The target is an HTH hxlR-type domain-containing protein.

Target sequence: MDRGNAFDPDCPTRVVLDRIGDKWTVLVIGALEDGPLRFTEVRTRIGGVAPKVLTQTLRAMERDGLLTRTVHAQVPPRVDYELTALGTSLTAPIAMLTDWAESHLTQILASREGYDAALDAR

Starting antibody Fv, numbered sequentially along each chain: VH: EVQLVQSGAEVKKPGSSVKVSCKASGGSFSSDTFSWVRQAPGQGLEWMGGILPENDSTNYAQKFQGRVTITADESTSTAYMELSSLRSEDTAVYYCARKEKDEEDGYYYIYSWGQGTLVTVSS VL: NFMLTQPHSVSESPGKTVTISCTRSSGSIVRSPVYWYQQRPGSAPTTVIYRDDYRPSGVPDRFSGSIDSSSNSASLTISGLKTEDEADYYCQSKDILTRRPVFGGGTKLTVL

Modelled complex:
């Protein structure tokens, strides 16, 4: 397949972009950067995510090849989630977006305050 | 058995650049993250940046963005850090550090540190 | 981003127990793994704790790490202090999104 065209609504690139733009996917990648974690450890690292939402996110990431789910044979079974090389490759793009957000945070917050003040005056 | 050997001490004038090398032995060079950490005399540790050689993925501390360049050469198993526009406050010992995956738990941590390279910036 | 605050110095007698704190200024300490490094005078640092409370091979089990989410802090505890434990100790954590590690200011441990 040639490089995708995100402006074509039928292009599978849109599905991939939707995954990468999901905040829970971004947070899972960050949580797993330093090695495999169990479900509860991922949930603790992320904070504020419902178990059903995290389950759905992990399944989607596994389907897209961003992480693997490994069941270790022991009693009780231990299940680990670990980034693939593809999943790890997303850490640099994510860092670039975070840098942009942090560099402009003061401007963005000032705009939000101005907007909110204008609404309150109405 | 896993060792990092850094290039020797350097004396530099303000405004110049320095390039420090870190030759790795043992382990898998391309799959490990190499970080650069400096320590000014009598001061604490300061992270500068790092690289994952297999995809040339770099990350730099904001303080050094635009002045630091970190590279890796897989053929010689050597990481490099170049710091430009040197100032007297850049006088420090520069360490490379290698983050490796533990075989048992699969977790990454800094397994080895280089011996350090003293860079003195004086006019 | 955030800072990690450690006491400047601590001291204790051989055979006793010392605890070195590491308090994170913003963002939850539980979201990123905490690492601890030992640096003896004139030497490079070495890792003594990773992933909050794990020890690398060769690190004595009298070194232990812990996390306290309520005070947003990590701790390094060294029991059975020996004179060879006299060193500077640094904690490290990072921003989960930017992957940028931050070191604490360091703590000088004196064994009297």
């Amino acid at each position: 397949m040639d490089r995708g065209n995100a402006f074509d609504p039928d292009c599978p690139t849109r599905v991939v972009l939707d995954r990468i733009g999901d905040k829970w996917t971004v947070l899972v990648i960050g949580a797993l950067e330093d090695g495999p974690l169990r479900f509860t450890e991922v949930r603790t690292r992320i904070g504020g995510v419902a178990p059903k939402v995290l389950t759905q996110t992990l399944r989607a990431m596994e389907r897209d090849g961003l992480l693997t789910r490994t069941v270790h044979a022991q009693v009780p079974p231990r299940v680990d989630y670990e980034l693939t090389a593809l999943g790890t490759s997303l850490t640099a793009p994510i860092a670039m977006l975070t840098d942009w957000a942090e560099s402009h945070l003061t401007q963005i917050l000032a705009s939000r305050e101005g907007y909110d003040a204008a609404l309150d005056a109405r | 058995e896993v060792q990092l050997v850094q290039s020797g001490a350097e004396v530099k004038k303000p405004g110049s650049s320095v390039k420090v090398s870190c030759k790795a032995s043992g382990g898998s060079f391309s799959s490990d993250t190499f970080s650069w950490v400096r320590q000014a005399p009598g001061q604490g540790l300061e992270w500068m940046g790092g690289i994952l050689p297999e995809n040339d993925s770099t990350n730099y501390a904001q303080k050094f963005q635009g002045r630091v360049t970190i590279t890796a050469d897989e053929s010689t198993s050597t990481a490099y850090m170049e710091l430009s526009s040197l100032r007297s406050e850049d006088t420090a010992v520069y360490y490379c550090a290698r983050k490796e995956k533990d075989e048992e738990d699969g977790y990454y941590y800094i397994y080895s540190w280089g011996q350090g390279t003293l860079v003195t910036v004086s006019s | 981003n955030f800072m990690l605050t450690q006491p400047h110095s601590v001291s204790e007698s051989p055979g006793k127990t010392v605890t070195i704190s590491c308090t994170r200024s913003s963002g939850s300490i539980v979201r990123s793994p905490v690492y601890w490094y030992q640096q003896r005078p004139g030497s490079a640092p070495t890792t003594v704790i990773y992933r909050d409370d794990y020890r690398p091979s060769g690190v004595p089990d009298r070194f232990s790490g812990s996390i306290d989410s309520s005070s947003n802090s990590a701790s390094l505890t060294i029991s059975g202090l020996k004179t060879e434990d006299e060193a500077d100790y640094y904690c490290q954590s990072k921003d989960i999104l930017t992957r940028r590690p931050v070191f604490g200011g360091g703590t000088k441990l004196t064994v009297l």

All structures and binding effects here are computed, not measured, and may be mistaken.

## Light-chain 33

Problem: With P to D at light-chain position 33, does the antibody hold the target more tightly or less tightly than before?

Solution: Neither; predicted binding is about equal. Proline rests against target D34 and R45. Aspartate forms a salt bridge with R45 but puts its negative charge beside D34, so attraction and repulsion may cancel. The starting design remains our baseline.

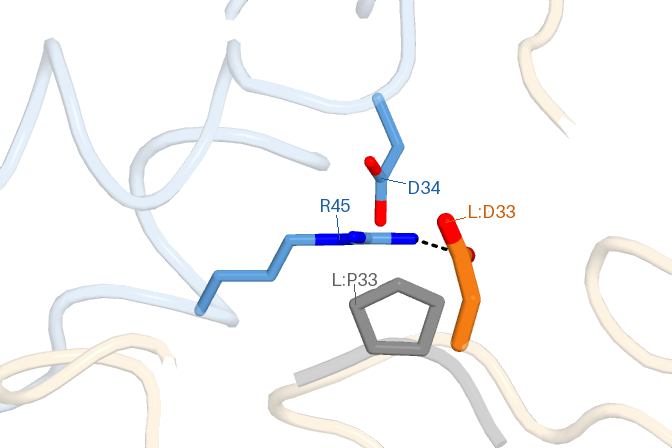
Light-chain P to D at position 33 beside target D34 and R45, with the old side chain gray, the new orange and target residues blue. Dashes in these pictures mark polar contacts in a single prediction; only those that persist from model to model count as bonds in the text.

## Light-chain 96

Problem: Does I to V at light-chain position 96 make the complex less stable?

Solution: No, modelled stability is about the same. Isoleucine sits against target G30 and A31, while the shorter valine only grazes target L27. That packing seems dispensable here, but we gain nothing and keep isoleucine.

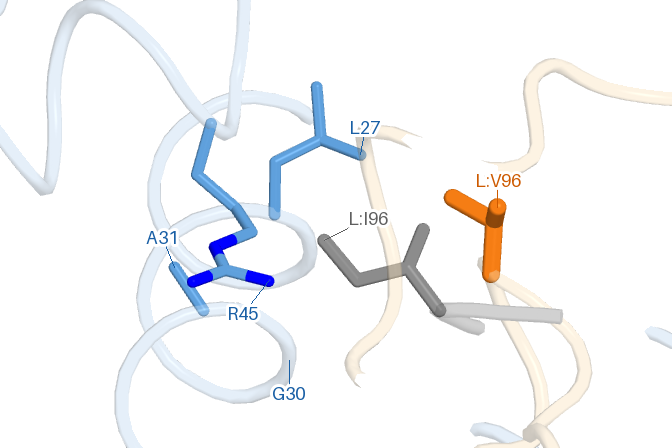
Light-chain I to V at position 96, with target L27, G30, A31 and R45.

## Heavy-chain 55

Problem: Should we worry about N to F at heavy-chain position 55?

Solution: No, it is predicted to enhance binding. Asparagine hardly reaches target S89, whereas phenylalanine lies across target A85, T88 and S89. The large nonpolar ring probably buries helix surface that the small amide leaves exposed. This variant becomes the baseline.

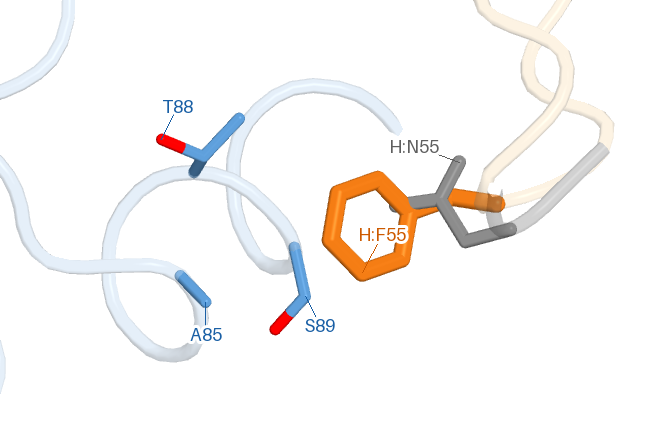
Heavy-chain N to F at position 55, with target A85, T88 and S89.

## Light-chain 32

Problem: Suppose we can only afford variants that improve binding. Does S to G at light-chain position 32 qualify?

Solution: It qualifies; predicted binding goes up. Serine's backbone hydrogen-bonds to target R45, which glycine merely brushes. Elsewhere, heavy-chain S57 gains a hydrogen bond to target T91, light-chain R51 gains one to the backbone of target P36, and light-chain I96 reaches target L27. Glycine may let the antibody settle differently. We carry it forward.

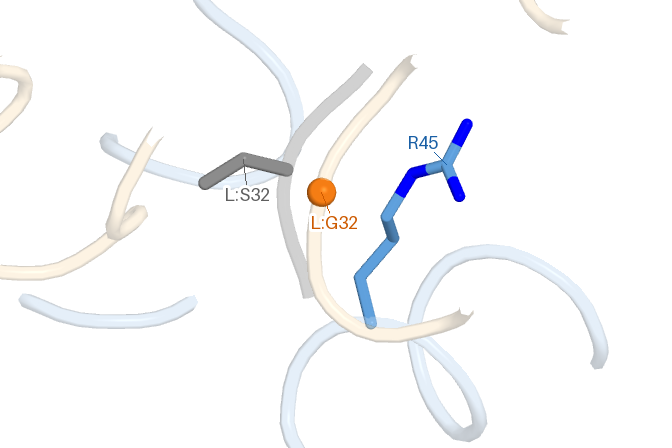
Light-chain S to G at position 32, with target R45.

## Light-chain 30

Problem: Is V to L at light-chain position 30 better or worse than the baseline?

Solution: Neither; computed binding is about level. Both residues touch target T44 and hydrogen-bond through their backbone to target R45. The extra carbon finds no new partner, and valine stays.

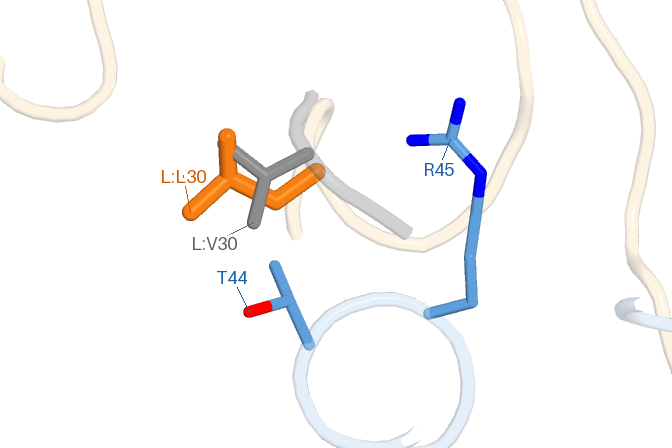
Light-chain V to L at position 30, with target T44 and R45.

## Heavy-chain 107 and light-chain 95

Problem: Do Y to G at heavy-chain position 107 and D to E at light-chain position 95 together loosen the association?

Solution: Yes, it is predicted to be less stable. Tyrosine covers target D34 and G35, while glycine only skims G35 and P36. The backbone hydrogen bond to target D34 shifts from heavy-chain Y108 to Y109. Light-chain 95 has no lasting contact either way, so the missing ring is a plausible cause, though it is not isolated. We keep neither mutation.

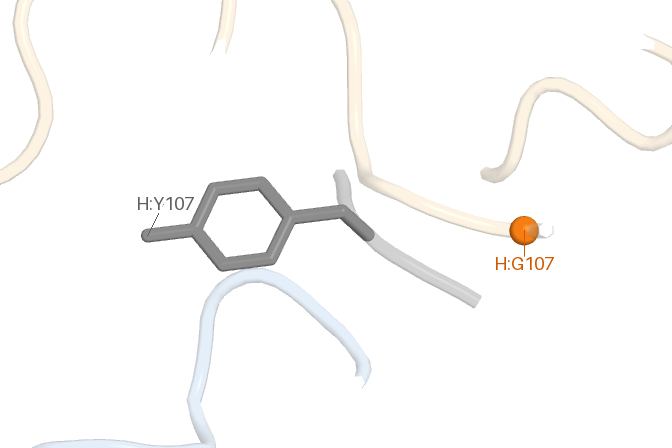
Heavy-chain Y to G at position 107, with the old binder laid onto the new pose and no target residue near enough to draw.

## Heavy-chain 108 and 111

Problem: Is there cause for concern in pairing Y to R at heavy-chain position 108 with Y to Q at heavy-chain position 111?

Solution: No, binding is expected to improve. Arginine keeps tyrosine's packing and backbone-to-backbone hydrogen bond with target D34, and neither residue at 111 steadily touches the target. The contacts do not explain the gain, and we cannot credit either mutation alone. Both join the baseline.

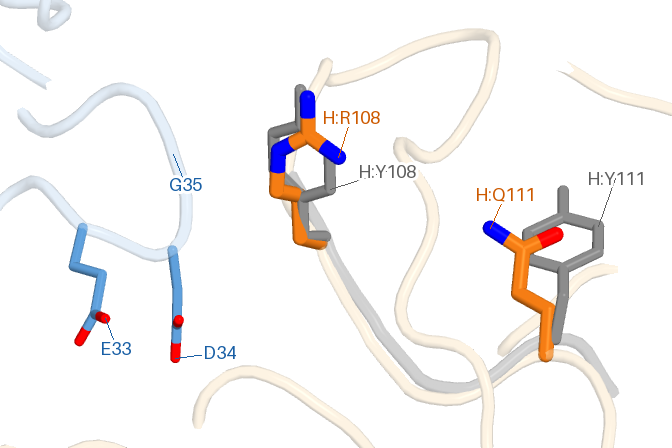
Heavy-chain Y to R at position 108 and Y to Q at position 111, with target E33, D34 and G35.

## Light-chain 100

Problem: If only tighter binding earns a place, does R to V at light-chain position 100 earn one?

Solution: It does not; predicted binding is flat. Arginine forms salt bridges with target D99 and E102, while valine has no steady partner. Heavy-chain S57 also loses target T91 and A92. New hydrogen bonds from light-chain R31 and G32 to target I46 and R45 may compensate. Arginine stays.

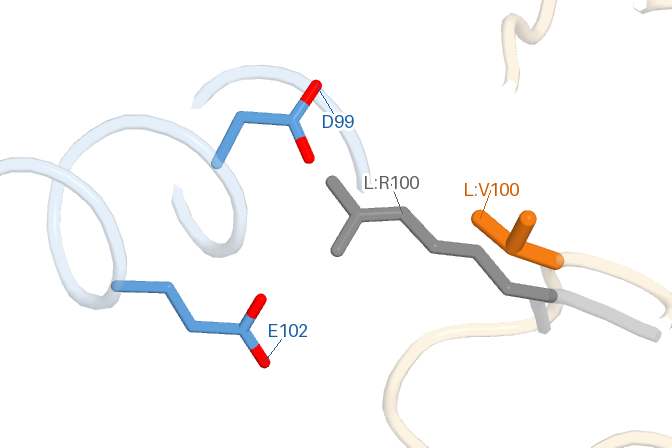
Light-chain R to V at position 100, with target D99 and E102.

## Heavy-chain 107 and 108

Problem: Which way does binding move with Y to H at heavy-chain position 107 plus R to H at heavy-chain position 108?

Solution: Hardly at all, by prediction. H108 preserves arginine's contacts with target D34. Where tyrosine lies against target D34 and G35, H107 lies against G35 and P36 and hydrogen-bonds to the backbones of D34 and P36. Light-chain R51 loses its own bond to target P36, so the trade may be even. The baseline stands.

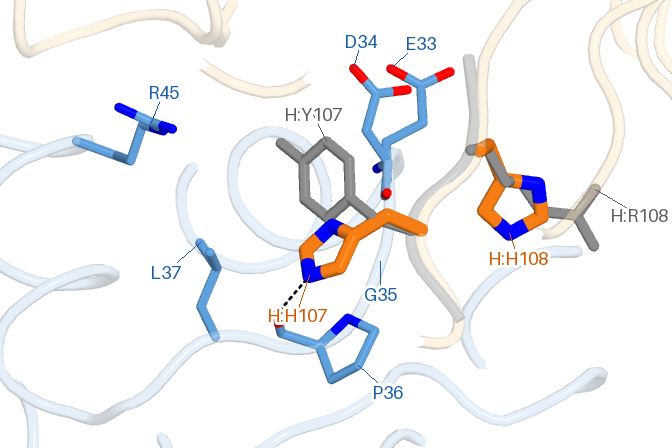
Heavy-chain Y to H at position 107 and R to H at position 108, with target D34, G35 and P36.

## Heavy-chain 108

Problem: Does R to H at heavy-chain position 108, by itself, destabilize the complex?

Solution: Yes, modelled stability falls. This time histidine loses arginine's hold on target D34. Heavy-chain Y107 moves from target D34 and G35 to P36 and D80, and light-chain R51 loses its salt bridge with target E41. Since H108 is tolerated beside H107, its effect seems to depend on its neighbour. We retain arginine.

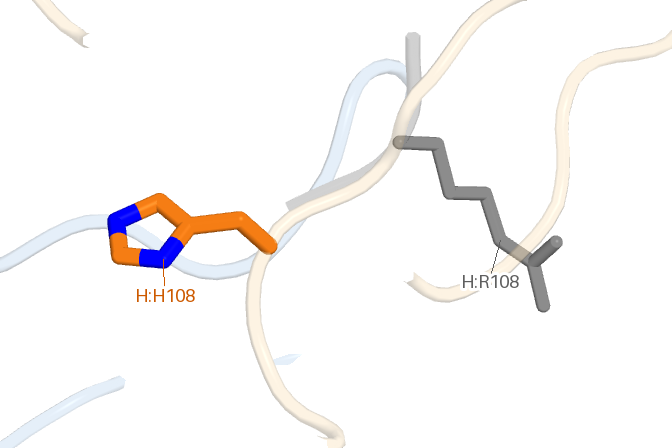
Heavy-chain R to H at position 108, with the old binder overlaid on the new pose and no target residue within drawing range.

## Light-chain 32 and 99

Problem: Should we be wary of combining G to S at light-chain position 32 with R to L at light-chain position 99?

Solution: Yes, predicted binding is far worse. Leucine still touches target E33 and T91 but lacks arginine's salt bridge to E33, hydrogen bond to the T91 backbone and contact with G30. Serine regains its backbone bond to target R45, yet reverses an earlier improvement. Both mutations may contribute, and neither is kept.

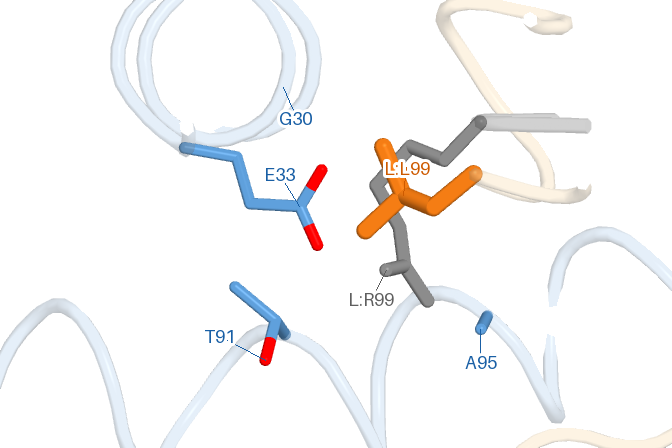
Light-chain R to L at position 99, with target G30, E33, T91 and A95.

## Light-chain 97

Problem: Our budget covers only improvements. Does L to F at light-chain position 97 make the cut?

Solution: No, computed binding is essentially unchanged. Leucine contacts target L27, and phenylalanine adds target V26. More nonpolar contact apparently does not always pay, so leucine stays.

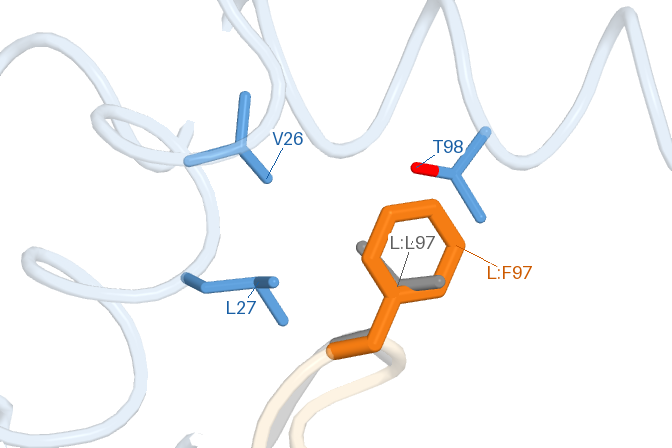
Light-chain L to F at position 97, with target V26, L27 and T98.

## Light-chain 35

Problem: Does Y to E at light-chain position 35 help or hurt?

Solution: Neither; predicted binding is about equal. Tyrosine's hydrogen bond to target D34 gives way to two neighbouring negative charges. Light-chain R31 gains a hydrogen bond to the backbone of target T44, which may offset the repulsion. We keep tyrosine.

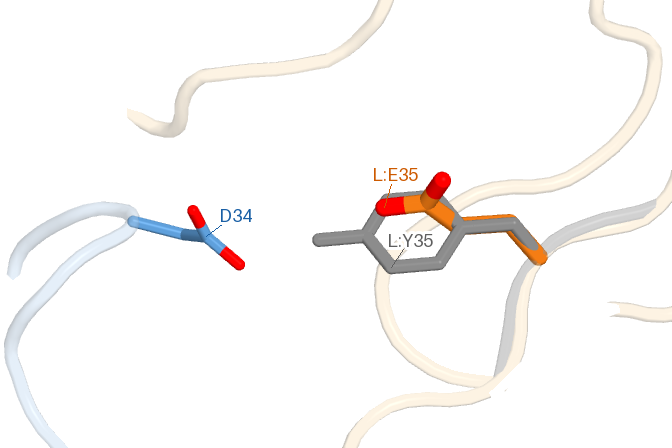
Light-chain Y to E at position 35, with target D34.

## Threonine at light-chain 51

Problem: Does R to T at light-chain position 51 weaken the association?

Solution: No, expected stability is much the same. Arginine bonds to target E41 and the P36 backbone but sits near positively charged target R78. Threonine only grazes target R45, perhaps shedding attraction and repulsion in similar measure. The baseline is unchanged.

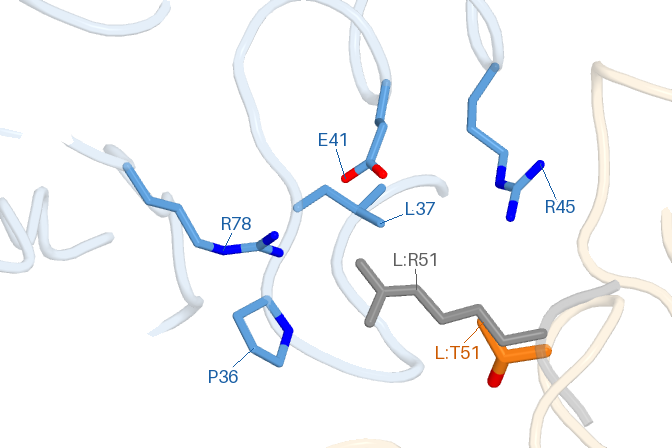
Light-chain R to T at position 51, with target P36, E41, R45 and R78.

## Heavy-chain 107 and light-chain 30

Problem: Need we worry about Y to P at heavy-chain position 107 together with V to L at light-chain position 30?

Solution: Yes, binding is predicted to worsen. Proline loses tyrosine's contacts with target D34 and G35. Heavy-chain R108 also loses its backbone bond to target D34, and salt bridges to target E41 and E82 disappear. Leucine keeps valine's contacts and is neutral alone on an earlier baseline, so we suspect that proline distorts the loop. Both mutations are dropped.

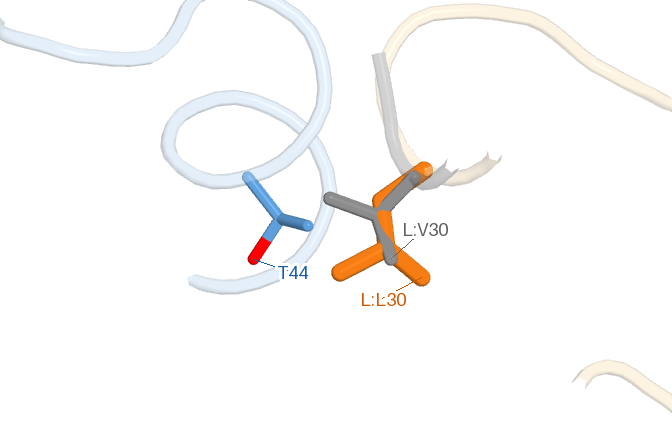
Light-chain V to L at position 30, with target T44.

## Heavy-chain 57 and light-chain 99

Problem: If we pay only for gains, do we buy S to V at heavy-chain position 57 with R to N at light-chain position 99?

Solution: We do not; predicted binding goes down. Valine still touches target A92 but loses serine's hydrogen bond to T91. Asparagine replaces arginine's salt bridge to target E33 with a hydrogen bond and no longer reaches G30 or T91. Losing the long, charged side chain probably matters, though the two effects are not separated. The baseline holds.

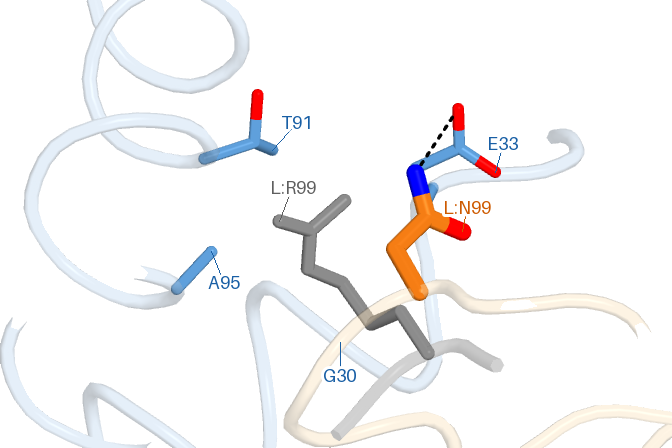
Light-chain R to N at position 99, with target G30, E33, T91 and A95.

## Lysine at light-chain 51

Problem: Does R to K at light-chain position 51 leave binding stronger or weaker?

Solution: Neither; modelled binding is about equal. Lysine keeps the salt bridge to target E41, while losing both the bond to the P36 backbone and the proximity to R78. These changes may balance, and arginine stays.

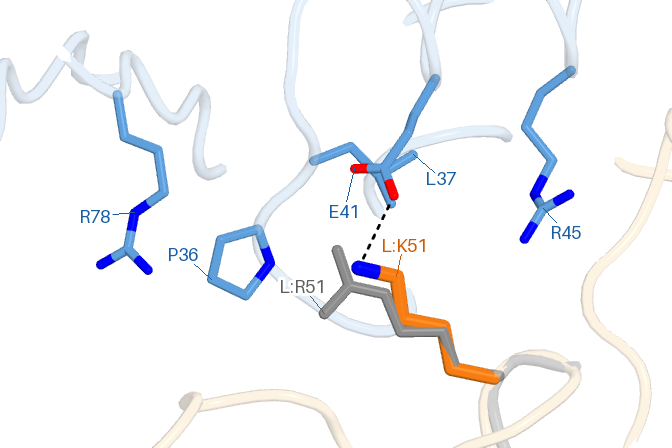
Light-chain R to K at position 51, with target P36, E41 and R78.

## What the target wants

The best design carries heavy-chain F55, R108 and Q111 with light-chain G32, and is predicted to bind far better than the start.

Final sequence: VH: EVQLVQSGAEVKKPGSSVKVSCKASGGSFSSDTFSWVRQAPGQGLEWMGGILPEFDSTNYAQKFQGRVTITADESTSTAYMELSSLRSEDTAVYYCARKEKDEEDGYRYIQSWGQGTLVTVSS VL: NFMLTQPHSVSESPGKTVTISCTRSSGSIVRGPVYWYQQRPGSAPTTVIYRDDYRPSGVPDRFSGSIDSSSNSASLTISGLKTEDEADYYCQSKDILTRRPVFGGGTKLTVL

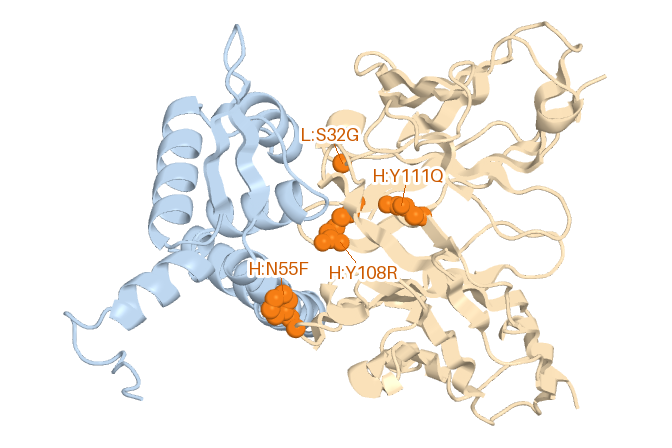
The whole final complex, with the target pale blue, the binder pale orange and side chains that differ from the start as orange spheres.

The predictions favor an interface built around acidic target E33 and D34, met by heavy-chain K99 and light-chain K94 and R99. The lysines are untested, and the case for a long, positive side chain at light-chain 99 rests on paired mutations. The predictions also favor a large nonpolar ring at heavy-chain 55 against the target helix, glycine at light-chain 32, and a ring at heavy-chain 107 beside a residue at 108 that holds its backbone bond to target D34.

By the same predictions, avoid variants with glycine or proline at heavy-chain 107, histidine at 108 beside Y107, or leucine or asparagine at light-chain 99. Light-chain positions 30, 33, 35, 51, 96, 97 and 100 tolerate the single mutations tried, without a predicted gain.